Editing a minibinder against a beta-hydroxyacid dehydrogenase

The target was a 3-hydroxyisobutyrate dehydrogenase-like beta-hydroxyacid dehydrogenase from Actinomycetes, possibly a single domain of it. Its site was a largely helical surface with adjoining loops.

Target sequence: MYVMWAGFMHGAAMVAPAGVTAGEFAAMATPWLTAMTGAFQGFAAVVDGGDYTVEGQQSLQFSNLSDLLAASSDQGISTEVVAMAQRLIQRQIDAGHGEEGFARIIESIRQPG

Starting binder, 81 residues: SKNREKMEKILEEQKEEMEERIKNFSEEKKEKVYEQFEKQEEAALKIVDKREKLDNEALLSILAVLVRDLIDSTIIAVANQ

The two are predicted to dock like this:
Amino acid sequence: MYVMWAGFMHGAAMVAPAGVTAGEFAAMATPWLTAMTGAFQGFAAVVDGGDYTVEGQQSLQFSNLSDLLAASSDQGISTEVVAMAQRLIQRQIDAGHGEEGFARIIESIRQPG
Amino acid sequence: SKNREKMEKILEEQKEEMEERIKNFSEEKKEKVYEQFEKQEEAALKIVDKREKLDNEALLSILAVLVRDLIDSTIIAVANQ
Repeated sequence: MYVMWAGFMHGAAMVAPAGVTAGEFAAMATPWLTAMTGAFQGFAAVVDGGDYTVEGQQSLQFSNLSDLLAASSDQGISTEVVAMAQRLIQRQIDAGHGEEGFARIIESIRQPG
Repeated sequence: SKNREKMEKILEEQKEEMEERIKNFSEEKKEKVYEQFEKQEEAALKIVDKREKLDNEALLSILAVLVRDLIDSTIIAVANQ
């Protein structure tokens, strides 16, 4: 829960310099985050099954947070939250798993570099 | 307004990229992705429409980054349903 809230606070901090209030950001983010919880059971099944294969442009190599990193840096805010997520992703890409699905990043946590 | 027109152009380009990424999804999954995109498109345009500042490139840039992140997340989530 605290890690999820850190992500929310990052988003709110990132949009504030452009004049978007935290309330406006929350109104946009709340229904979207609710919808994304629909992936949890699918992610869990992949992790429990141990087969991270996916097809096409859903693969991990297309999850690139460089735009978020640049936007955060340009706003003068900490990149810690985005950089942490990018490191989990990049570790699996560097290990040759870029054609696998997003659930693969759990292996970055299981096997810390 | 200029900001709205610019945002609409950004959203159309992102929609085209989204459509390529989901071209092999079932029609049911495509509908779920389009539904989420339309909701986020409306939210972004509402934020732009509240601001009458001429040429607000910082706002447009940040909203473009958010929408791209939302598209990527939606594709991943629907693929895992």

The binder's third helix lay along the target's nonpolar Met14, Met28, Trp32 and Phe43, while salt bridges reached the target's Glu24 and Asp67. All structures and outcomes here were computed rather than measured. Each mutant was made from, and compared with, the best design so far, called the baseline.

The first mutant changed Arg51 to His in a binder loop. The arginine had formed a salt bridge with target Glu24 and a hydrogen bond to the backbone of target Gly19. The mutant was predicted to bind far more weakly. It could not be placed reliably on the target, perhaps because this design depended on arginine's reach and charge.

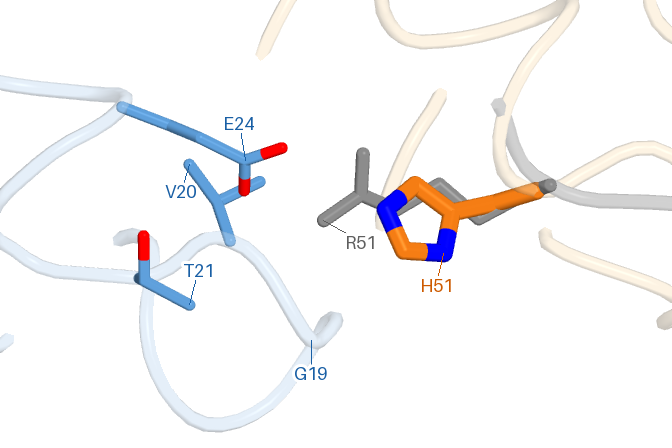
Arg51 to His, overlaid on the earlier complex, with the old side chain gray, the new one orange, and target Gly19, Val20, Thr21 and Glu24 blue. Dashes in these pictures mark polar contacts in a single prediction; the text goes by what most predictions agree on, which may be fewer bonds.

Next came Asp72 to Lys in the third helix, where aspartate had only grazed target Phe62 and Ser63. This edit was expected to enhance affinity and entered the baseline. Lysine lay against target Phe62 and hydrogen-bonded to the backbones of Phe62 and Asn64. Its long chain probably delivered an amine to carbonyl oxygens that aspartate could not bond with.

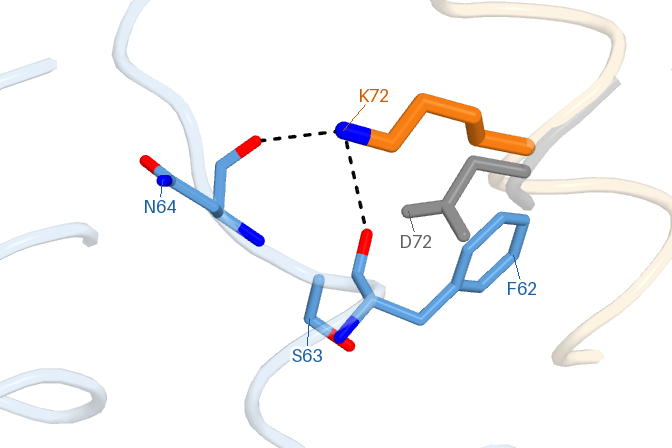
Asp72 to Lys beside target Phe62, Ser63 and Asn64.

One mutant combined Arg51 to Lys, Leu59 to Phe and Ile76 to Gln. On the target, the arginine had held Gly19 and Glu24, the leucine had touched Ala18, and the isoleucine had sat among Phe43, Phe62 and Phe102. Predicted binding was much weaker, and no dependable complex emerged. A polar amide among aromatic rings was a plausible cause, though the edits were not separated.

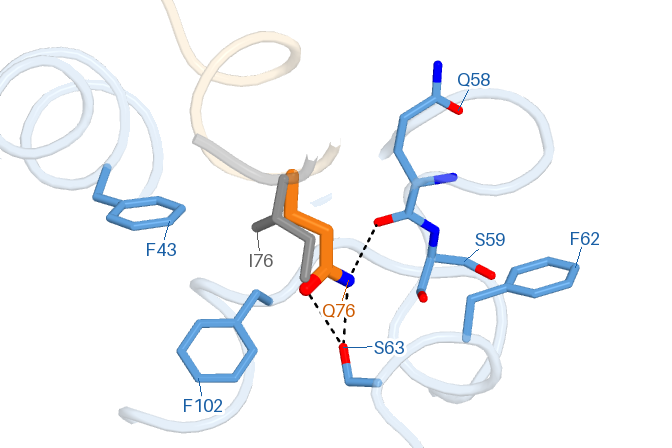
Ile76 to Gln among target residues including Phe43, Phe62 and Phe102.

Lys50 to Ala altered a second-helix residue that had formed a salt bridge with target Glu24. Expected affinity was about the same, and the baseline stayed. Alanine scarcely reached the glutamate, so the bridge appeared dispensable, possibly because binder Arg51 also paired with it.

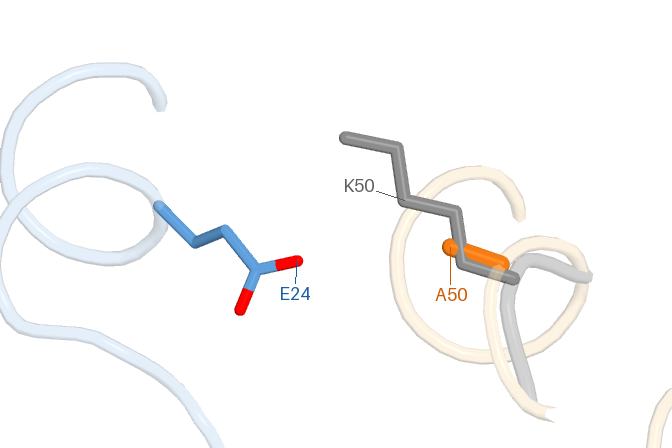
Lys50 to Ala near target Glu24.

Val65 to Ala, Leu66 to Met and Asp69 to Gln came together in the third helix. The valine had touched target Ala71, the leucine target Phe25 and Met28, and the aspartate, only faintly, target Leu65 and Leu68. The combination was expected to reduce affinity. Methionine met target Val15 and Met28 and glutamine met Leu68, but alanine made little contact. Lost packing there may have outweighed the gains, although no single edit could be blamed.

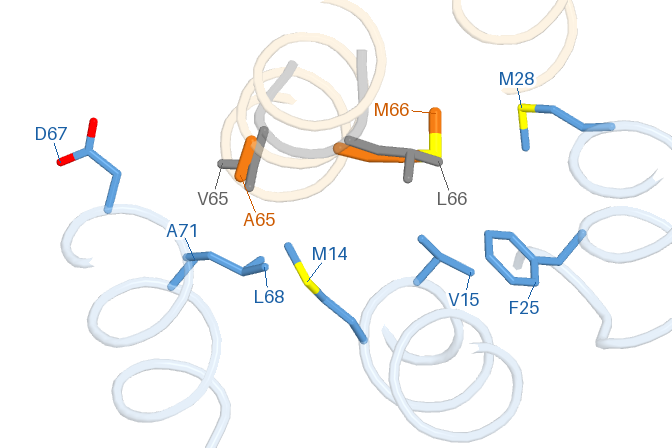
Leu66 to Met and Val65 to Ala, with target residues including Val15, Met28 and Ala71.

Ser73 to Ile replaced a small third-helix residue resting on target Trp32. This mutant was predicted to bind more weakly, even though isoleucine touched both Trp32 and Met36 of the target. The contacts did not explain the loss, but a branched side chain may have crowded the helix.

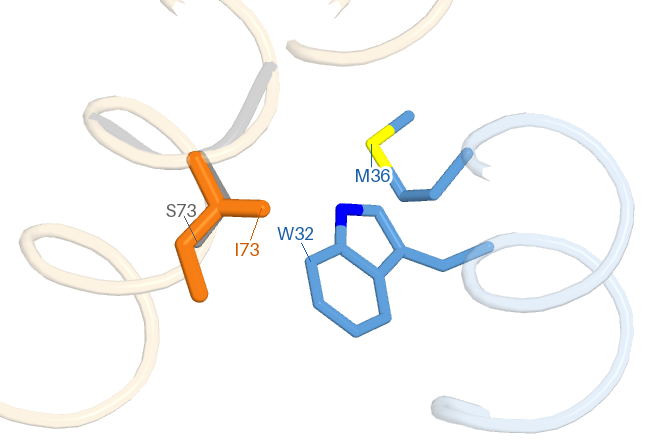
Ser73 to Ile against target Trp32 and Met36.

Another mutant joined Arg21 to Lys, Ile75 to Pro and Asn80 to Ile. The first-helix arginine and third-helix isoleucine had both contacted target Gln58 and Phe62, and the asparagine target Gly42 and Phe43. These edits were expected to reduce affinity sharply, and the binder's placement became uncertain. Proline lacks the backbone hydrogen that a helix needs, which made it a likely but unproven culprit.

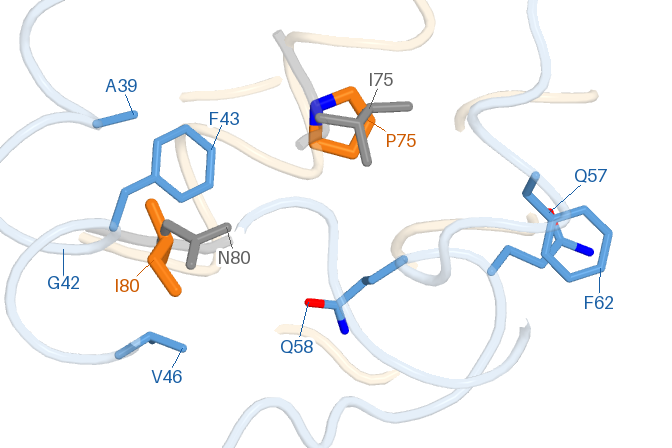
Asn80 to Ile and Ile75 to Pro, with target residues including Gly42, Phe43, Gln58 and Phe62.

Leu70 to Met changed a third-helix residue that had leaned on target Trp32. The mutant was predicted to bind more tightly and became the baseline. Methionine touched target Met28, Ala29 and Trp32, with a backbone hydrogen bond to the tryptophan, which also gained a bond from binder Ser73. An unbranched, flexible chain probably followed this nonpolar surface better.

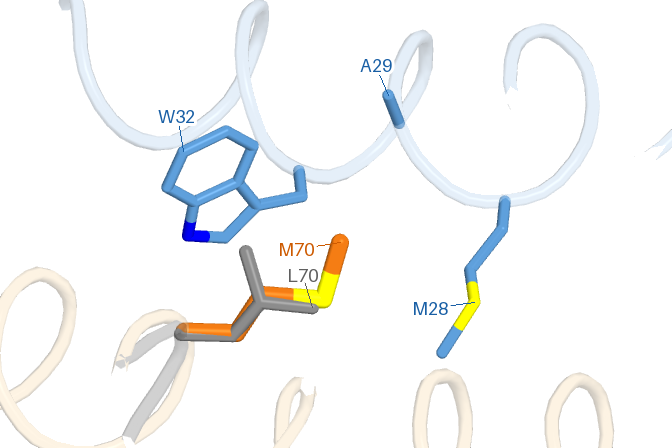
Leu70 to Met against target Met28, Ala29 and Trp32.

Gln40 to Leu, Arg51 to His and Ser61 to Glu were then combined. The second-helix glutamine had brushed target Met28 and Trp32, the arginine had held target Gly19 and Glu24, and the third-helix serine had no lasting contact. Tighter binding was predicted, and all three edits were carried forward. Leucine settled on target Trp32, histidine touched target Val20 and hydrogen-bonded to Glu24, and the new glutamate found no steady partner. Since the histidine edit alone had fared so poorly, its effect evidently depended on context. Added packing around Trp32, or the edits already kept, may have made the arginine unnecessary.

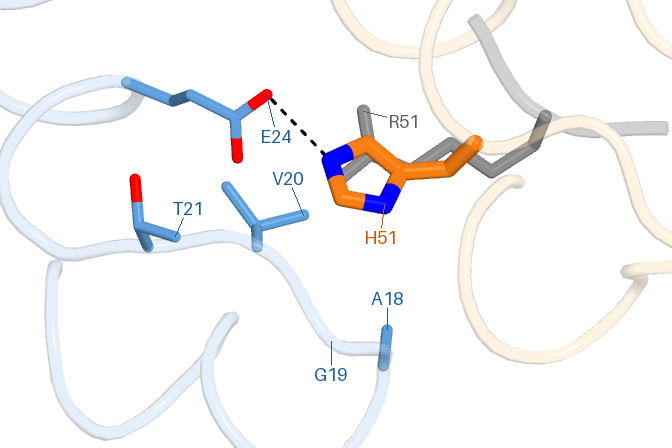
Arg51 to His, with target residues including Gly19, Val20 and Glu24.

Glu12 to Gln concerned a first-helix residue without persistent target contact. Predicted binding was essentially unchanged, and the edit was not kept. Glutamine also stayed clear of the target, suggesting that this charge mattered little.

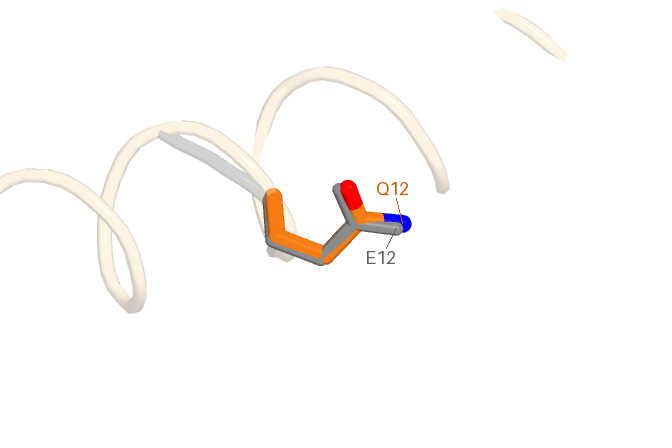
Glu12 to Gln, with no target residue near enough to draw.

Leu59 to Met changed a third-helix contact with target Ala18. Expected affinity held level, so leucine remained. Methionine also reached target Val20, but the extra contact apparently added little.

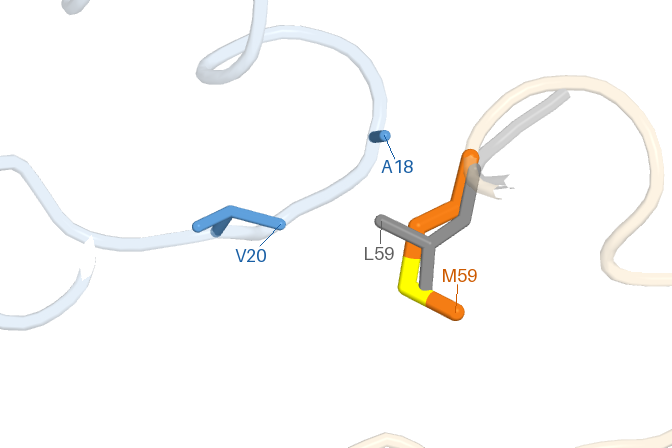
Leu59 to Met beside target Ala18 and Val20.

Ile47 to Tyr replaced a second-helix residue lying against target Val20 and Met28. The mutant was predicted to bind much more weakly. Tyrosine kept Val20 but traded Met28 for target Glu24, hydrogen-bonding to its backbone, while binder His51 shifted its contacts. The large, polar-tipped ring probably fitted poorly in a space suited to a compact hydrophobic group.

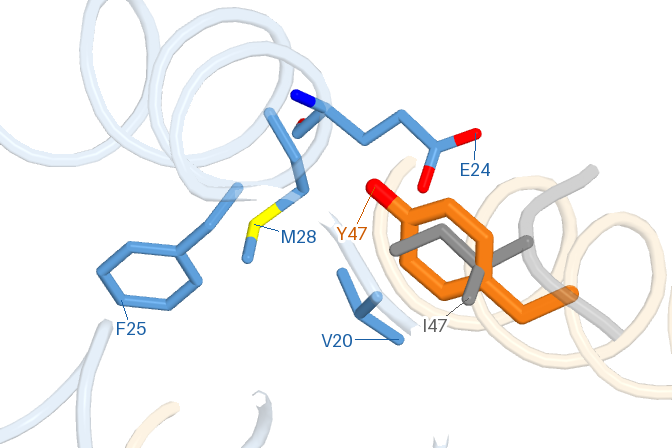
Ile47 to Tyr near target Val20, Glu24, Phe25 and Met28.

Leu54 to Gln altered a loop residue with no regular target partner. The edit was expected to leave affinity much as it was, and was set aside. Glutamine found no partner either, and the salt bridge from binder Arg68 to target Asp67 disappeared at little apparent cost.

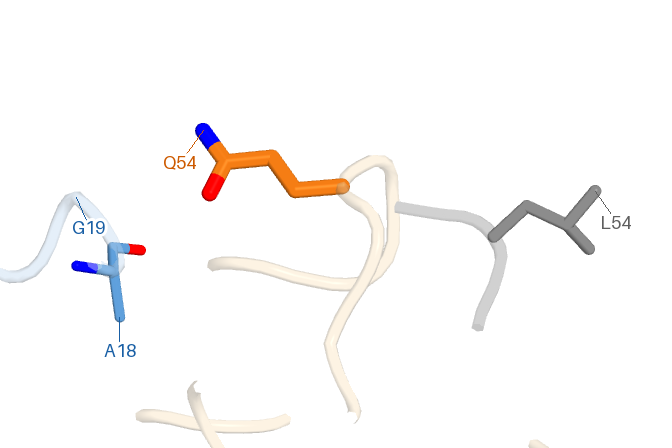
Leu54 to Gln near target Ala18 and Gly19, with the old binder overlaid on the new complex.

Ala43 to Met changed a second-helix residue facing target Met28. Weaker binding was predicted. The methionine touched target Ala27 and Met28, but binder Met70 lost contact with target Phe25 and Ala29. Extra bulk here seemed to compromise a neighbor's packing.

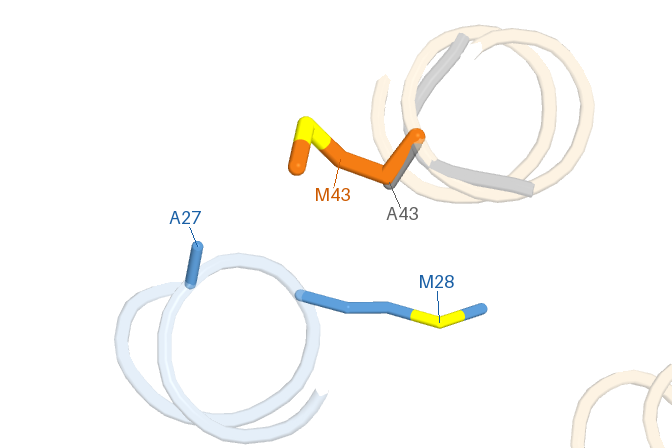
Ala43 to Met against target Ala27 and Met28.

The next mutant carried Gln36 to Val, Lys50 to Ile and Ile62 to Leu. On the target, the glutamine had touched Ala35, the lysine had paired with Glu24, and the isoleucine had met Met14, Val15 and Gln75. Together the edits were expected to reduce affinity. Leucine kept the same partners, but the other two new residues hardly reached the target, and binder Lys72 lost its hydrogen bonds to the target backbone. Those losses may explain the result, without identifying the responsible edit.

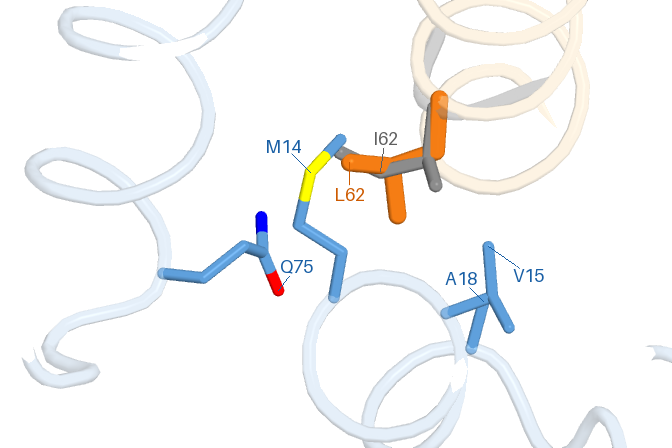
Ile62 to Leu among target Met14, Val15, Ala18 and Gln75.

His51 to Lys replaced the loop residue contacting target Val20 and Glu24. The mutant was predicted to bind about as tightly as the baseline, which kept histidine. Lysine bonded to the target's Gly19 backbone and formed a salt bridge with Glu24, as arginine once had, apparently an even exchange.

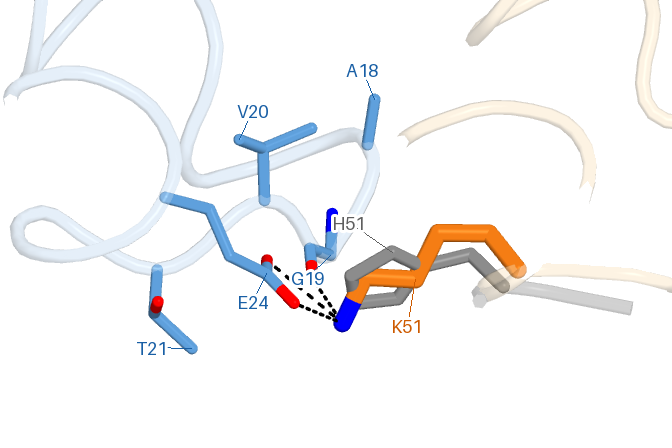
His51 to Lys, with target residues including Gly19, Val20 and Glu24.

Val65 to Leu lengthened a third-helix side chain that had touched target Leu68 and Ala71. No clear change in affinity was predicted, and valine stayed. Leucine met target Asp67 and Leu68 instead, suggesting room for either medium-sized nonpolar residue.

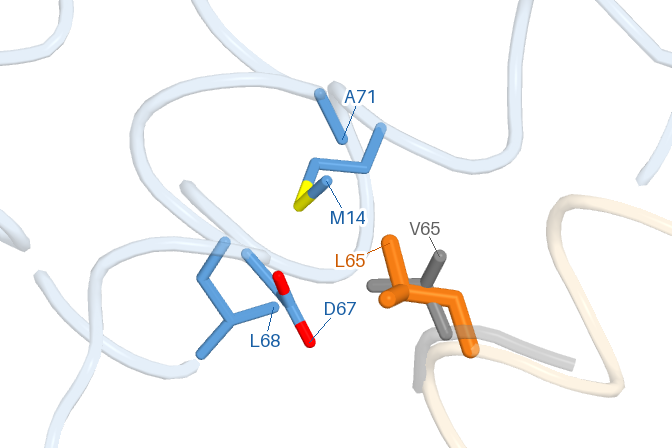
Val65 to Leu near target Met14, Asp67, Leu68 and Ala71.

His51 to Trp again changed the loop's contact with target Val20 and Glu24. This edit was expected to reduce affinity greatly. Tryptophan instead lay on target Ala18 and bonded to its backbone, while binder Leu40 lost target Trp32 and binder Ile47 lost target Met28. The bulky ring probably displaced the second helix.

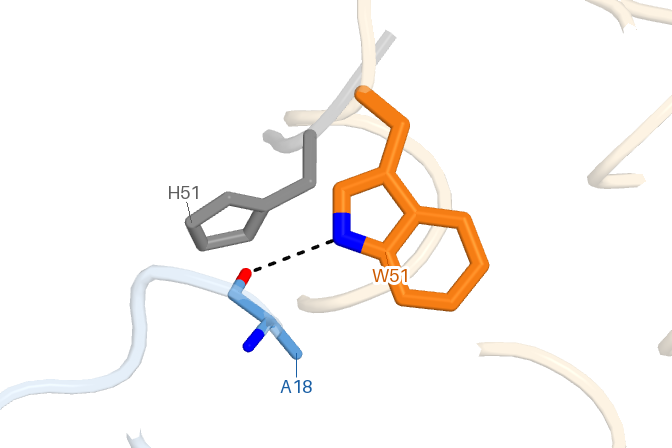
His51 to Trp beside target Ala18, with the old binder overlaid on the new complex.

The best design therefore carried Gln40 to Leu, Arg51 to His, Ser61 to Glu, Leu70 to Met and Asp72 to Lys. It was predicted to bind far more tightly than the starting binder, with a confidently modelled interface.

Final sequence: SKNREKMEKILEEQKEEMEERIKNFSEEKKEKVYEQFEKLEEAALKIVDKHEKLDNEALLEILAVLVRDMIKSTIIAVANQ

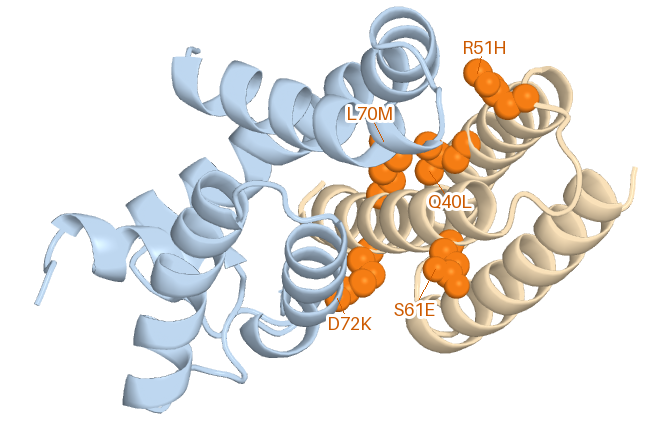
The final complex, with the target pale blue, the binder pale orange, and side chains that differ from the start as orange spheres.

For this target, the predictions favored nonpolar cover over its Met28 and Trp32, supplied by the binder's flexible Met70 and compact Ile47, and probably helped by Leu40. They also favored a long hydrogen-bond donor, binder Lys72, at the backbone of target Phe62 and Asn64. The binder's hydrophobic Ile62, Val65, Leu66, Ile75 and Ile76 extended the interface, though their individual importance was not established. At binder position 51, histidine or lysine facing target Glu24 served comparably once the other edits were present.

The predictions disfavored larger side chains at binder positions 43, 47 and 73, and tryptophan at 51, even where these made new contacts. Less certainly, because the edits came in groups, they argued against proline in the third helix and a polar residue at binder position 76, among the target's phenylalanines.